The starting design was a nanobody (VHH) of 117 residues, directed against a MobA/VirD2-like nuclease domain-containing protein from Campylobacterales. All structures, and all gains, losses and neutral effects, were computational estimates rather than measurements.

Target sequence: MIIKSMSRKDRSFSNLYDYLTRDSENYSFTKNTYSHSKDKENLINEFIQNSEYLDQARGKNYMYHELLSLEENNLSLERQKEILLDLANKYLNARAKNHLSFGVIHEDKNNIHLHLMISANEVEGQKRIRLSKKEFSLIQKHLENFKNEKFKELSKTKIYQKQKDLSKDKQNEQELKHKRNKKSTKDQIKEDLENSFKKATSRSYLKNHLKNLGYEIYERGQTIGVMYNNKKYRLKTLGIDLEYKHLLNKFLKIEQRRERRGKTRES

Starting nanobody sequence: QLQLVESGGGLVQAGGSMRLSCAASGFSKIQEVGWHRQAPGKQRELVAKIAYVFTTYDDSVKGRFTISRDNTKNTVYLQMNSLKVEDTAVYYCAATVPGRGTAADYWGQGTQVTVSS

Co-folded model of the target and the binder:
Amino acid sequence: MIIKSMSRKDRSFSNLYDYLTRDSENYSFTKNTYSHSKDKENLINEFIQNSEYLDQARGKNYMYHELLSLEENNLSLERQKEILLDLANKYLNARAKNHLSFGVIHEDKNNIHLHLMISANEVEGQKRIRLSKKEFSLIQKHLENFKNEKFKELSKTKIYQKQKDLSKDKQNEQELKHKRNKKSTKDQIKEDLENSFKKATSRSYLKNHLKNLGYEIYERGQTIGVMYNNKKYRLKTLGIDLEYKHLLNKFLKIEQRRERRGKTRES
Amino acid sequence: QLQLVESGGGLVQAGGSMRLSCAASGFSKIQEVGWHRQAPGKQRELVAKIAYVFTTYDDSVKGRFTISRDNTKNTVYLQMNSLKVEDTAVYYCAATVPGRGTAADYWGQGTQVTVSS
Repeated sequence: MIIKSMSRKDRSFSNLYDYLTRDSENYSFTKNTYSHSKDKENLINEFIQNSEYLDQARGKNYMYHELLSLEENNLSLERQKEILLDLANKYLNARAKNHLSFGVIHEDKNNIHLHLMISANEVEGQKRIRLSKKEFSLIQKHLENFKNEKFKELSKTKIYQKQKDLSKDKQNEQELKHKRNKKSTKDQIKEDLENSFKKATSRSYLKNHLKNLGYEIYERGQTIGVMYNNKKYRLKTLGIDLEYKHLLNKFLKIEQRRERRGKTRES
Repeated sequence: QLQLVESGGGLVQAGGSMRLSCAASGFSKIQEVGWHRQAPGKQRELVAKIAYVFTTYDDSVKGRFTISRDNTKNTVYLQMNSLKVEDTAVYYCAATVPGRGTAADYWGQGTQVTVSS
């Protein structure tokens, strides 16, 4: 089981909700909330009101955005969903038993992922999630043991996983990750950036959209990249630096046109 | 098209148990199912809800009530144990279906639960 955790130090619950629910047909759920998962206004208000129990101490997290997925397998999407949701329930009970949680299933052709929005503090309290590296590792080990005990058919269907791990350049990279993040971190970042570039109409839009995905653009000299989980990823290494430069030129043309219209209106 | 039918309500003595059922037609897209209750003179309140295996319980029923779902029967159950007079209410089943950032709620007609001392 693969788990990625991203923290947020602002109350951008609505922005994350909108990102997670962009494909309206996705299965969603809540845990420990009175609001239904499809009642955005009340659900977001519940998260915001609960966050007000927190001390406003600088640099503290308000929520976590987490991604859960299975290692590569040959199971149907329906079976993968059942297993992933059972594992997610065990995870939430171990990590965030008395915390607000909102989850959305994202299904690609042969892949399934679960996105979680988790309150940093407990319901109506100040107690935060304790998350040492050791504690997180123990949770992952416990979930792996539970998976192997309850879903023994996964242990028996090894061969499909092995065949994938022995093959080509891209699949070999995925195999070397062991945890089967299913996409290398670089591949996921590249895909997210490419999709964001297609949708962006301004620098402000792009920055906000990338922030909701957990990315911050940095520029240092001629080096351009994104910060993700305190790691730097260069756009040149991702193979999208020219696309970004093209996008910036597009924004400049749009801004110049808006300036001409604005001066005409003011005059 | 989507219909929710509650059953299982009635009269029970304090300390007793009762099981409510919510049967649904057209359930293929239901995200969450919940039980709500309304006591005389009070507002309707959430009792418990379930989305797949993820449950929420109101604090007043935690440890006494259990919500469960049987997808083969398209039915959600509320097992109520250690019933108290304060649990007396009309119990409603409610369902949420998927939509683009819009909640859609469907409600049953309600079933009366009366707990006597």

Residues are numbered sequentially along each chain, without an antibody numbering scheme. The nanobody sat mainly through CDR2 against a strand and loop of the target, from Tyr27 to Lys38, and a neighbouring helix. Its Phe54 bridged these elements, touching Phe29 and Lys31 on the strand and Leu85, Ala88, Asn89 and Leu92 on the helix. Binder Tyr52 and Val53 also met the helix, while Ala51 lay against target Phe29. Along the strand and loop, binder Gln31, Glu32, Lys49, Thr56, Asp58 and Thr96 formed hydrogen bonds, and Leu46 and Ala103 rested against target Tyr34 and Lys38, respectively.

## Round 1: K49Q/P98D

Predicted binding deteriorated sharply after K49Q/P98D, and the starting design was retained. Binder Lys49 had hydrogen-bonded to target Thr30 and the backbone of Thr33 and Ser35, whereas Pro98 in CDR3 had no stable contact. The variant could not be placed reliably. Glutamine, shorter and uncharged, may have been a poor substitute for lysine's ammonium group, although the loss of proline could also have altered CDR3.

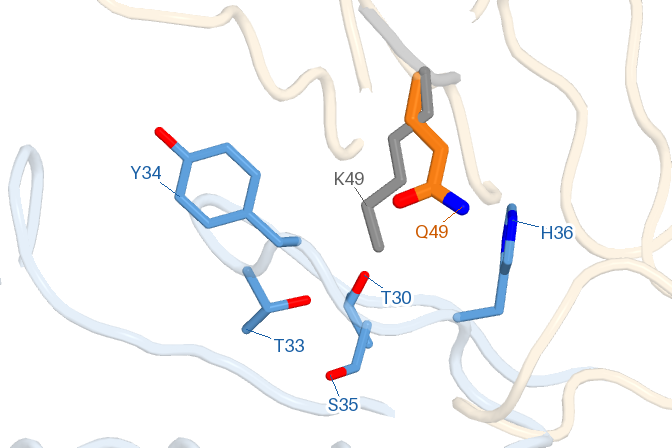
K49Q laid onto the earlier pose near target Thr30, Thr33 and Ser35, with the old side chain gray, the new one orange and target residues blue. In every panel, a dashed line is a polar contact in that particular model; the text follows the consensus of the predictions, so the two can differ.

## Round 2: F54D/T56Y

When F54D/T56Y was made, computed binding went down steeply, and the pair was dropped. Binder Phe54 had covered a largely hydrophobic patch, and Thr56 had hydrogen-bonded to the backbone of target Asn32. No dependable pose emerged for the variant. Burying aspartate in that patch would probably be costly, and tyrosine might crowd the target loop, but these effects were not separated.

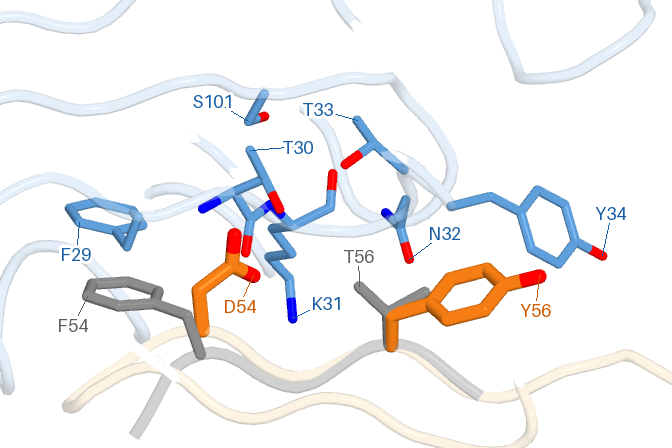
F54D/T56Y laid onto the earlier pose, beside target Phe29 through Tyr34.

## Round 3: T102H

With T102H, the binder was predicted to hold the target about as firmly as before. Neither threonine nor histidine at this CDR3 position made a lasting contact, which probably explains why the larger ring was tolerated. The starting design remained the best design so far.

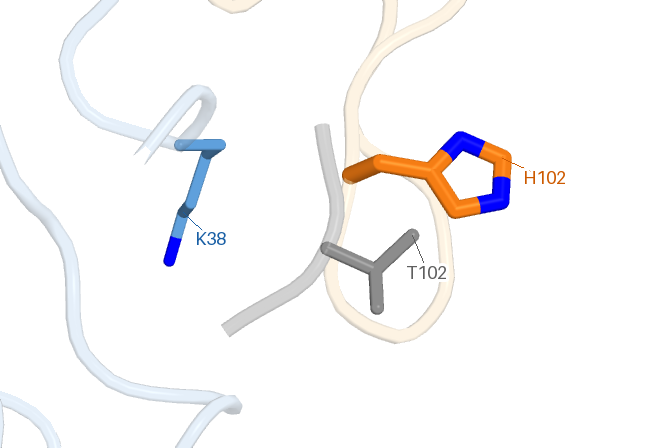
T102H, shown with target Lys38.

## Round 4: S28T/Q31I

When S28T/Q31I was put into CDR1, predicted affinity rose greatly, and the variant became the best design so far. Binder Gln31 had touched target Tyr27 and Lys38 and hydrogen-bonded to the backbone of target Ser28. Ile31 kept only the contact with Lys38, whose aliphatic stem may suit a hydrophobic partner. The pose shifted, and binder Lys49 gained a hydrogen bond to the backbone of target Tyr34. Binder position 28 had no persistent contact before or after, though an indirect contribution could not be excluded.

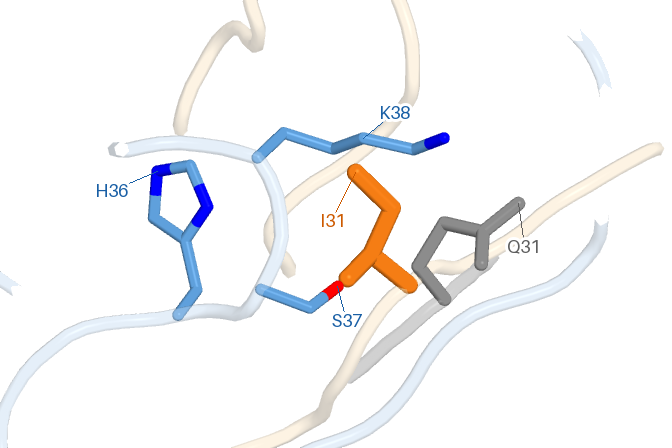
Q31I near target His36, Ser37 and Lys38, with the old binder laid onto the new pose.

## Round 5: K49I/T56I

The K49I/T56I variant was predicted to bind far worse than the best design so far and was set aside. Binder Lys49 and Thr56 had together hydrogen-bonded to target Thr30 and the backbone from Asn32 to Ser35. Isoleucine side chains cannot make such bonds, and the variant's placement was uncertain. As in round 1, the result suggested that this stretch of backbone needs polar partners.

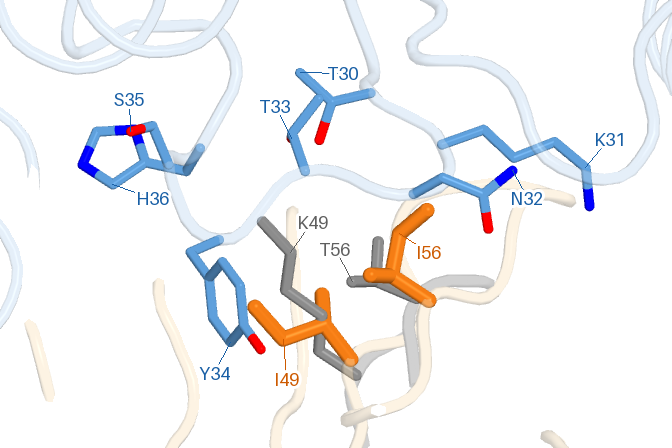
K49I/T56I laid onto the earlier pose, along target Thr30 through His36.

## Round 6: D105L

Once D105L was made, the binder was expected to bind worse, so Asp105 was kept. This CDR3 aspartate had no regular contact, whereas leucine lay against target His36 in a shifted pose. Binder Glu32 gained hydrogen bonds to target Thr30 and His36, and Ile31 moved from target Lys38 to Tyr27. However, binder Lys49 lost its bond to target Tyr34, and Phe54 no longer reached Leu92. The new contacts apparently did not repay the rearrangement.

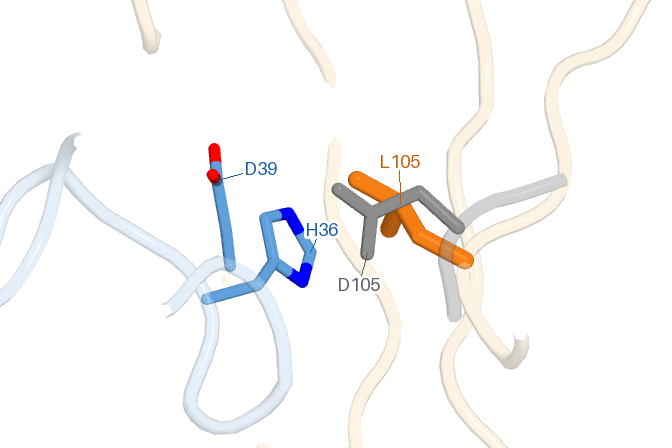
D105L near target His36 and Asp39, with the old binder laid onto the new pose.

## Round 7: E32D/T96S

Modelled binding remained comparable after E32D/T96S, and the pair was not carried forward. Binder Glu32 in CDR1 and Thr96 in CDR3 had both rested against target His36. Ser96 maintained that contact, Asp32 only grazed the histidine, and binder Ile31 now reached it. Each mutation preserved a functional group, carboxylate or hydroxyl, which may explain why smaller side chains sufficed.

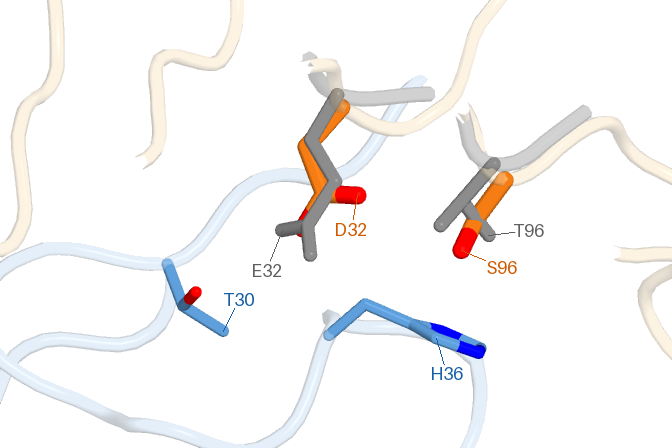
E32D/T96S, shown with target Thr30 and His36.

## Round 8: F54I

Predicted binding went up with F54I, which joined S28T/Q31I in the best design so far. Ile54 retained contact with target Phe29, Lys31 and Asn89 but gave up Leu85, Ala88 and Leu92. Binder Thr55 gained a backbone hydrogen bond to target Lys31, and Tyr52 settled against Glu82, while hydrogen bonds from binder Lys49, Tyr52 and Thr56 to target Tyr34, Asp86 and Thr33, respectively, were lost. The smaller, β-branched residue may have seated CDR2 better along the target strand.

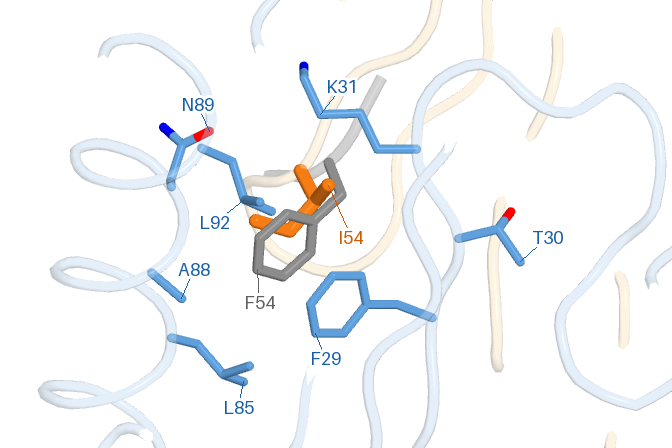
F54I among target Phe29, Lys31, Leu85, Ala88, Asn89 and Leu92.

## Round 9: Y57L/G99Y

With Y57L/G99Y, the binder was computed to hold the target more firmly, and both mutations entered the best design so far. Neither position 57 in CDR2 nor position 99 in CDR3 touched the target consistently, before or after, so the contacts did not explain the gain. An effect on the binder's own loops was possible, since replacing glycine restricts the backbone.

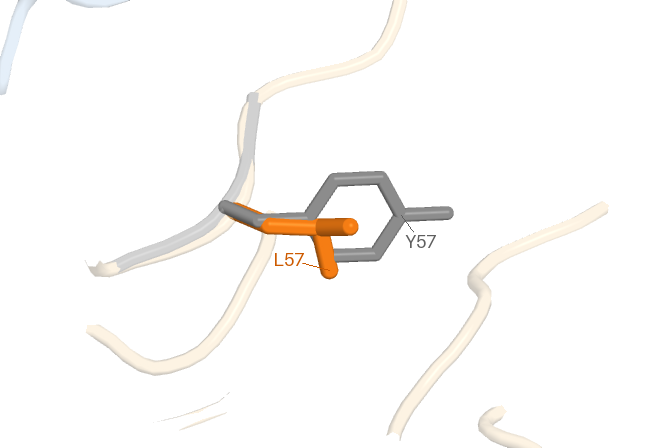
Y57L, with no target residue close enough to be drawn.

## Round 10: Y52L/I54H

Predicted affinity fell drastically when Y52L/I54H was introduced, and neither mutation was kept. Binder Tyr52 had leaned on target Glu82 and Leu85, and Ile54 on Phe29, Lys31 and Asn89. The variant had no well-defined binding position. Leucine may have covered the helix less well, or polar histidine may have been ill suited to the site beside Phe29.

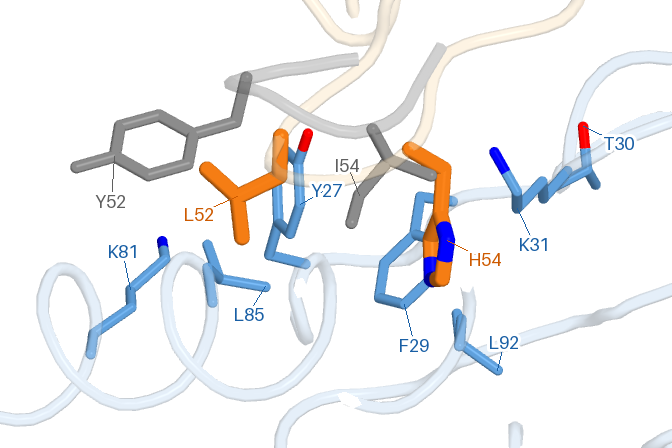
Y52L/I54H laid onto the earlier pose, near target Tyr27, Phe29, Lys31 and Leu85.

## Round 11: A51V

The A51V variant was modelled as binding far worse and was discarded. Binder Ala51 had only brushed target Tyr27 and Phe29. Valine pressed against both, while binder Ala103 in CDR3 lost its contact with target Lys38. There was probably little spare room beside these aromatic residues, so that even modest added bulk disturbed the fit elsewhere.

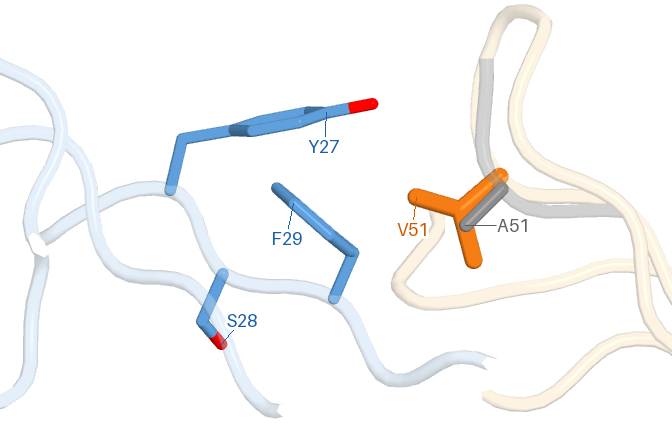
A51V beside target Tyr27, Ser28 and Phe29.

## Round 12: Y52E/A103G

With Y52E/A103G in place, the binder was expected to bind worse, and the best design so far stood. Binder Glu52 kept contact with target Leu85 but exchanged Glu82 for Tyr27, perhaps because like charges repelled. Gly103, lacking alanine's methyl group, only skimmed target His36 and Lys38, and binder Asp58 lost its hydrogen bond to target Tyr34. Either mutation could have been responsible.

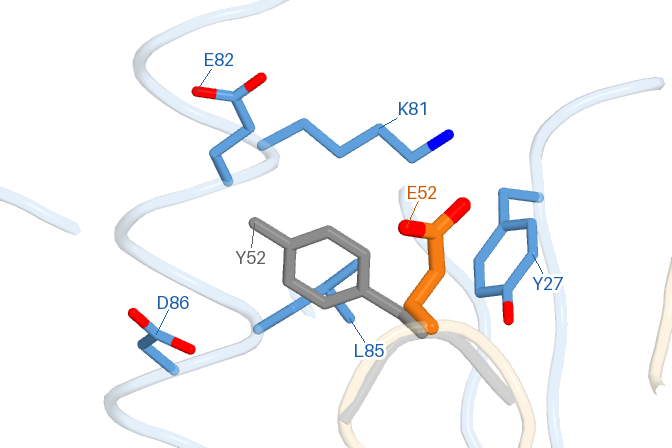
Y52E among target Tyr27, Glu82, Leu85 and Asp86.

## Round 13: A51Y/Y52F

Computed binding deteriorated severely after A51Y/Y52F, and the pair was rejected. Binder Phe52 preserved the contacts of tyrosine with target Glu82 and Leu85, while the much larger Tyr51 met Phe29 and Leu85. The pose moved, and binder Ala103 again parted from target Lys38. Given the result for A51V, crowding at position 51 was the likelier cause, although the missing hydroxyl at 52 was not tested alone.

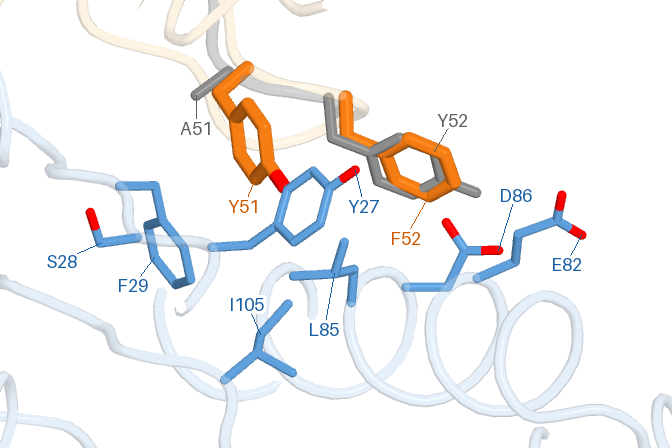
A51Y/Y52F near target Tyr27, Phe29, Glu82 and Leu85.

## Round 14: V53S/I54L

When V53S/I54L was made, predicted binding went down markedly, so Val53 and Ile54 were retained. Binder Val53 had rested against target Asn89, whereas Ser53 hydrogen-bonded to it through the binder backbone. Leu54 still touched target Phe29 and Asn89 but no longer Lys31. Both mutations removed β-branching, which may have helped shape this part of CDR2, but their shares of the loss were unresolved.

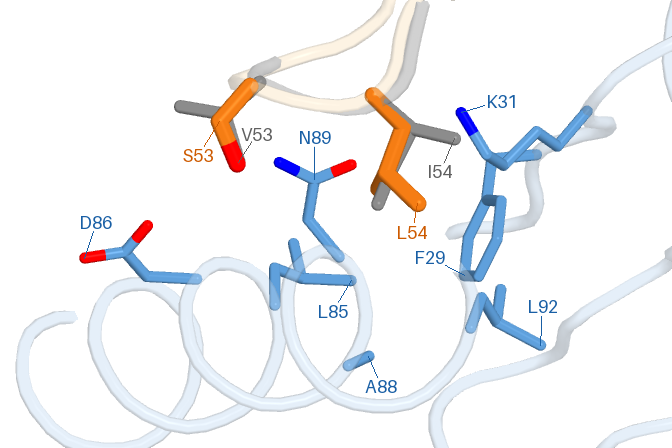
V53S/I54L, shown with target Phe29, Lys31 and Asn89.

## Round 15: I31E/I54F

With I31E/I54F, the binder was predicted to hold the target much less firmly, and the variant was dropped. Binder Glu31 lay against target His36 instead of Lys38, despite the lysine's complementary charge, and Ala103 also left Lys38. Phe54 recovered its wider helix contacts. The bonds from binder Lys49 and Thr56 to target Tyr34 and Thr33 returned, while that from Thr55 to target Lys31 disappeared. Reversing round 8 probably explained part of the decline, and a charge at binder position 31 may have added to it.

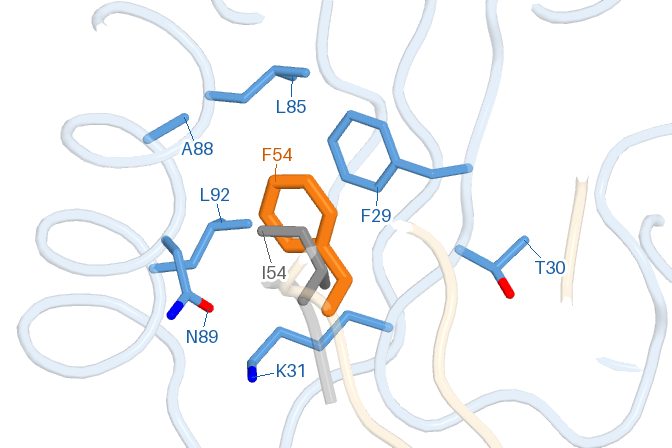
I54F among target Phe29, Lys31, Leu85, Asn89 and Leu92.

## Round 16: E32V

When E32V was put into the binder, predicted affinity fell steeply, and Glu32 was kept. The glutamate had lain against target His36, and with valine no trustworthy pose was obtained. Since aspartate had been tolerated in round 7, the position appeared to need an acidic or at least polar side chain more than a particular length.

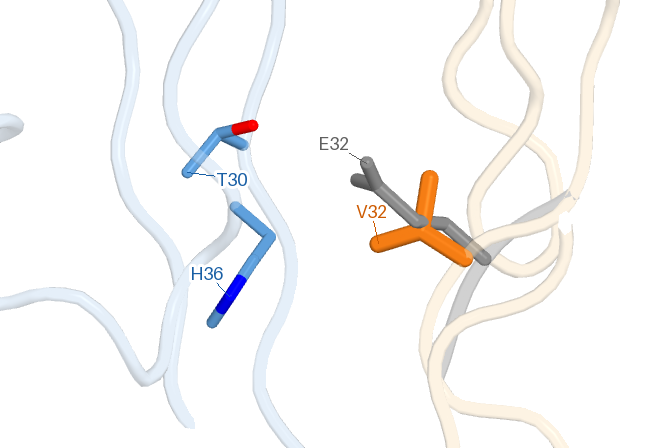
E32V laid onto the earlier pose, near target Thr30 and His36.

## The final design and the target's preferences

The best design overall came from round 9 and carried S28T/Q31I/F54I/Y57L/G99Y. It was predicted to bind far better than the starting design, with a confidently modelled interface.

Final nanobody sequence: QLQLVESGGGLVQAGGSMRLSCAASGFTKIIEVGWHRQAPGKQRELVAKIAYVITTLDDSVKGRFTISRDNTKNTVYLQMNSLKVEDTAVYYCAATVPYRGTAADYWGQGTQVTVSS

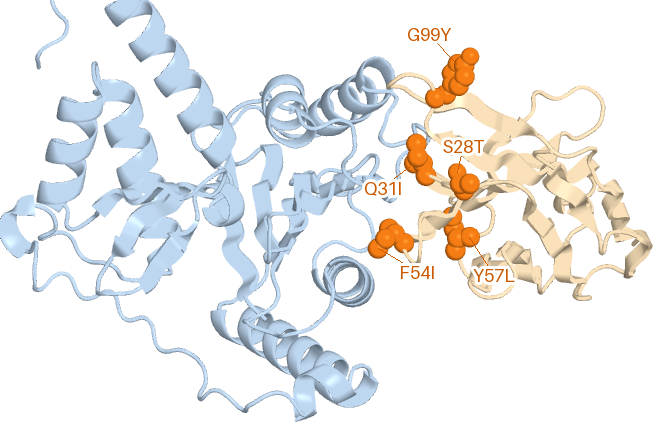
The whole final complex, with the target pale blue, the binder pale orange and side chains that differ from the start as orange spheres.

At the target's strand and helix, the predictions favoured a closely fitted CDR2: a small Ala51, an aromatic Tyr52 against target Glu82 and Leu85, Val53 against Asn89, and a compact hydrophobic Ile54 against Phe29 and Lys31. Along the adjoining loop they favoured polar partners, with binder Lys49 and Thr56 bonding to the target backbone, and an acidic residue at 32 and a small hydroxyl-bearing one at 96 beside target His36. Nonpolar Ile31 and Ala103 of the binder met target Lys38, while Leu46 and Asp58, which were never varied, engaged target Tyr34. Binder Leu57 and Tyr99 were favoured as a pair without any steady contact.

Single mutations argued most directly against added bulk at binder position 51, phenylalanine in place of isoleucine at 54, valine at 32 and leucine at 105. Paired mutations suggested, less conclusively, avoiding acidic residues at 31, 52 and 54 and the replacement of Lys49 or Thr56. Overall, the predictions favoured side chains matched in size and polarity to their site over those that simply touched more of the target.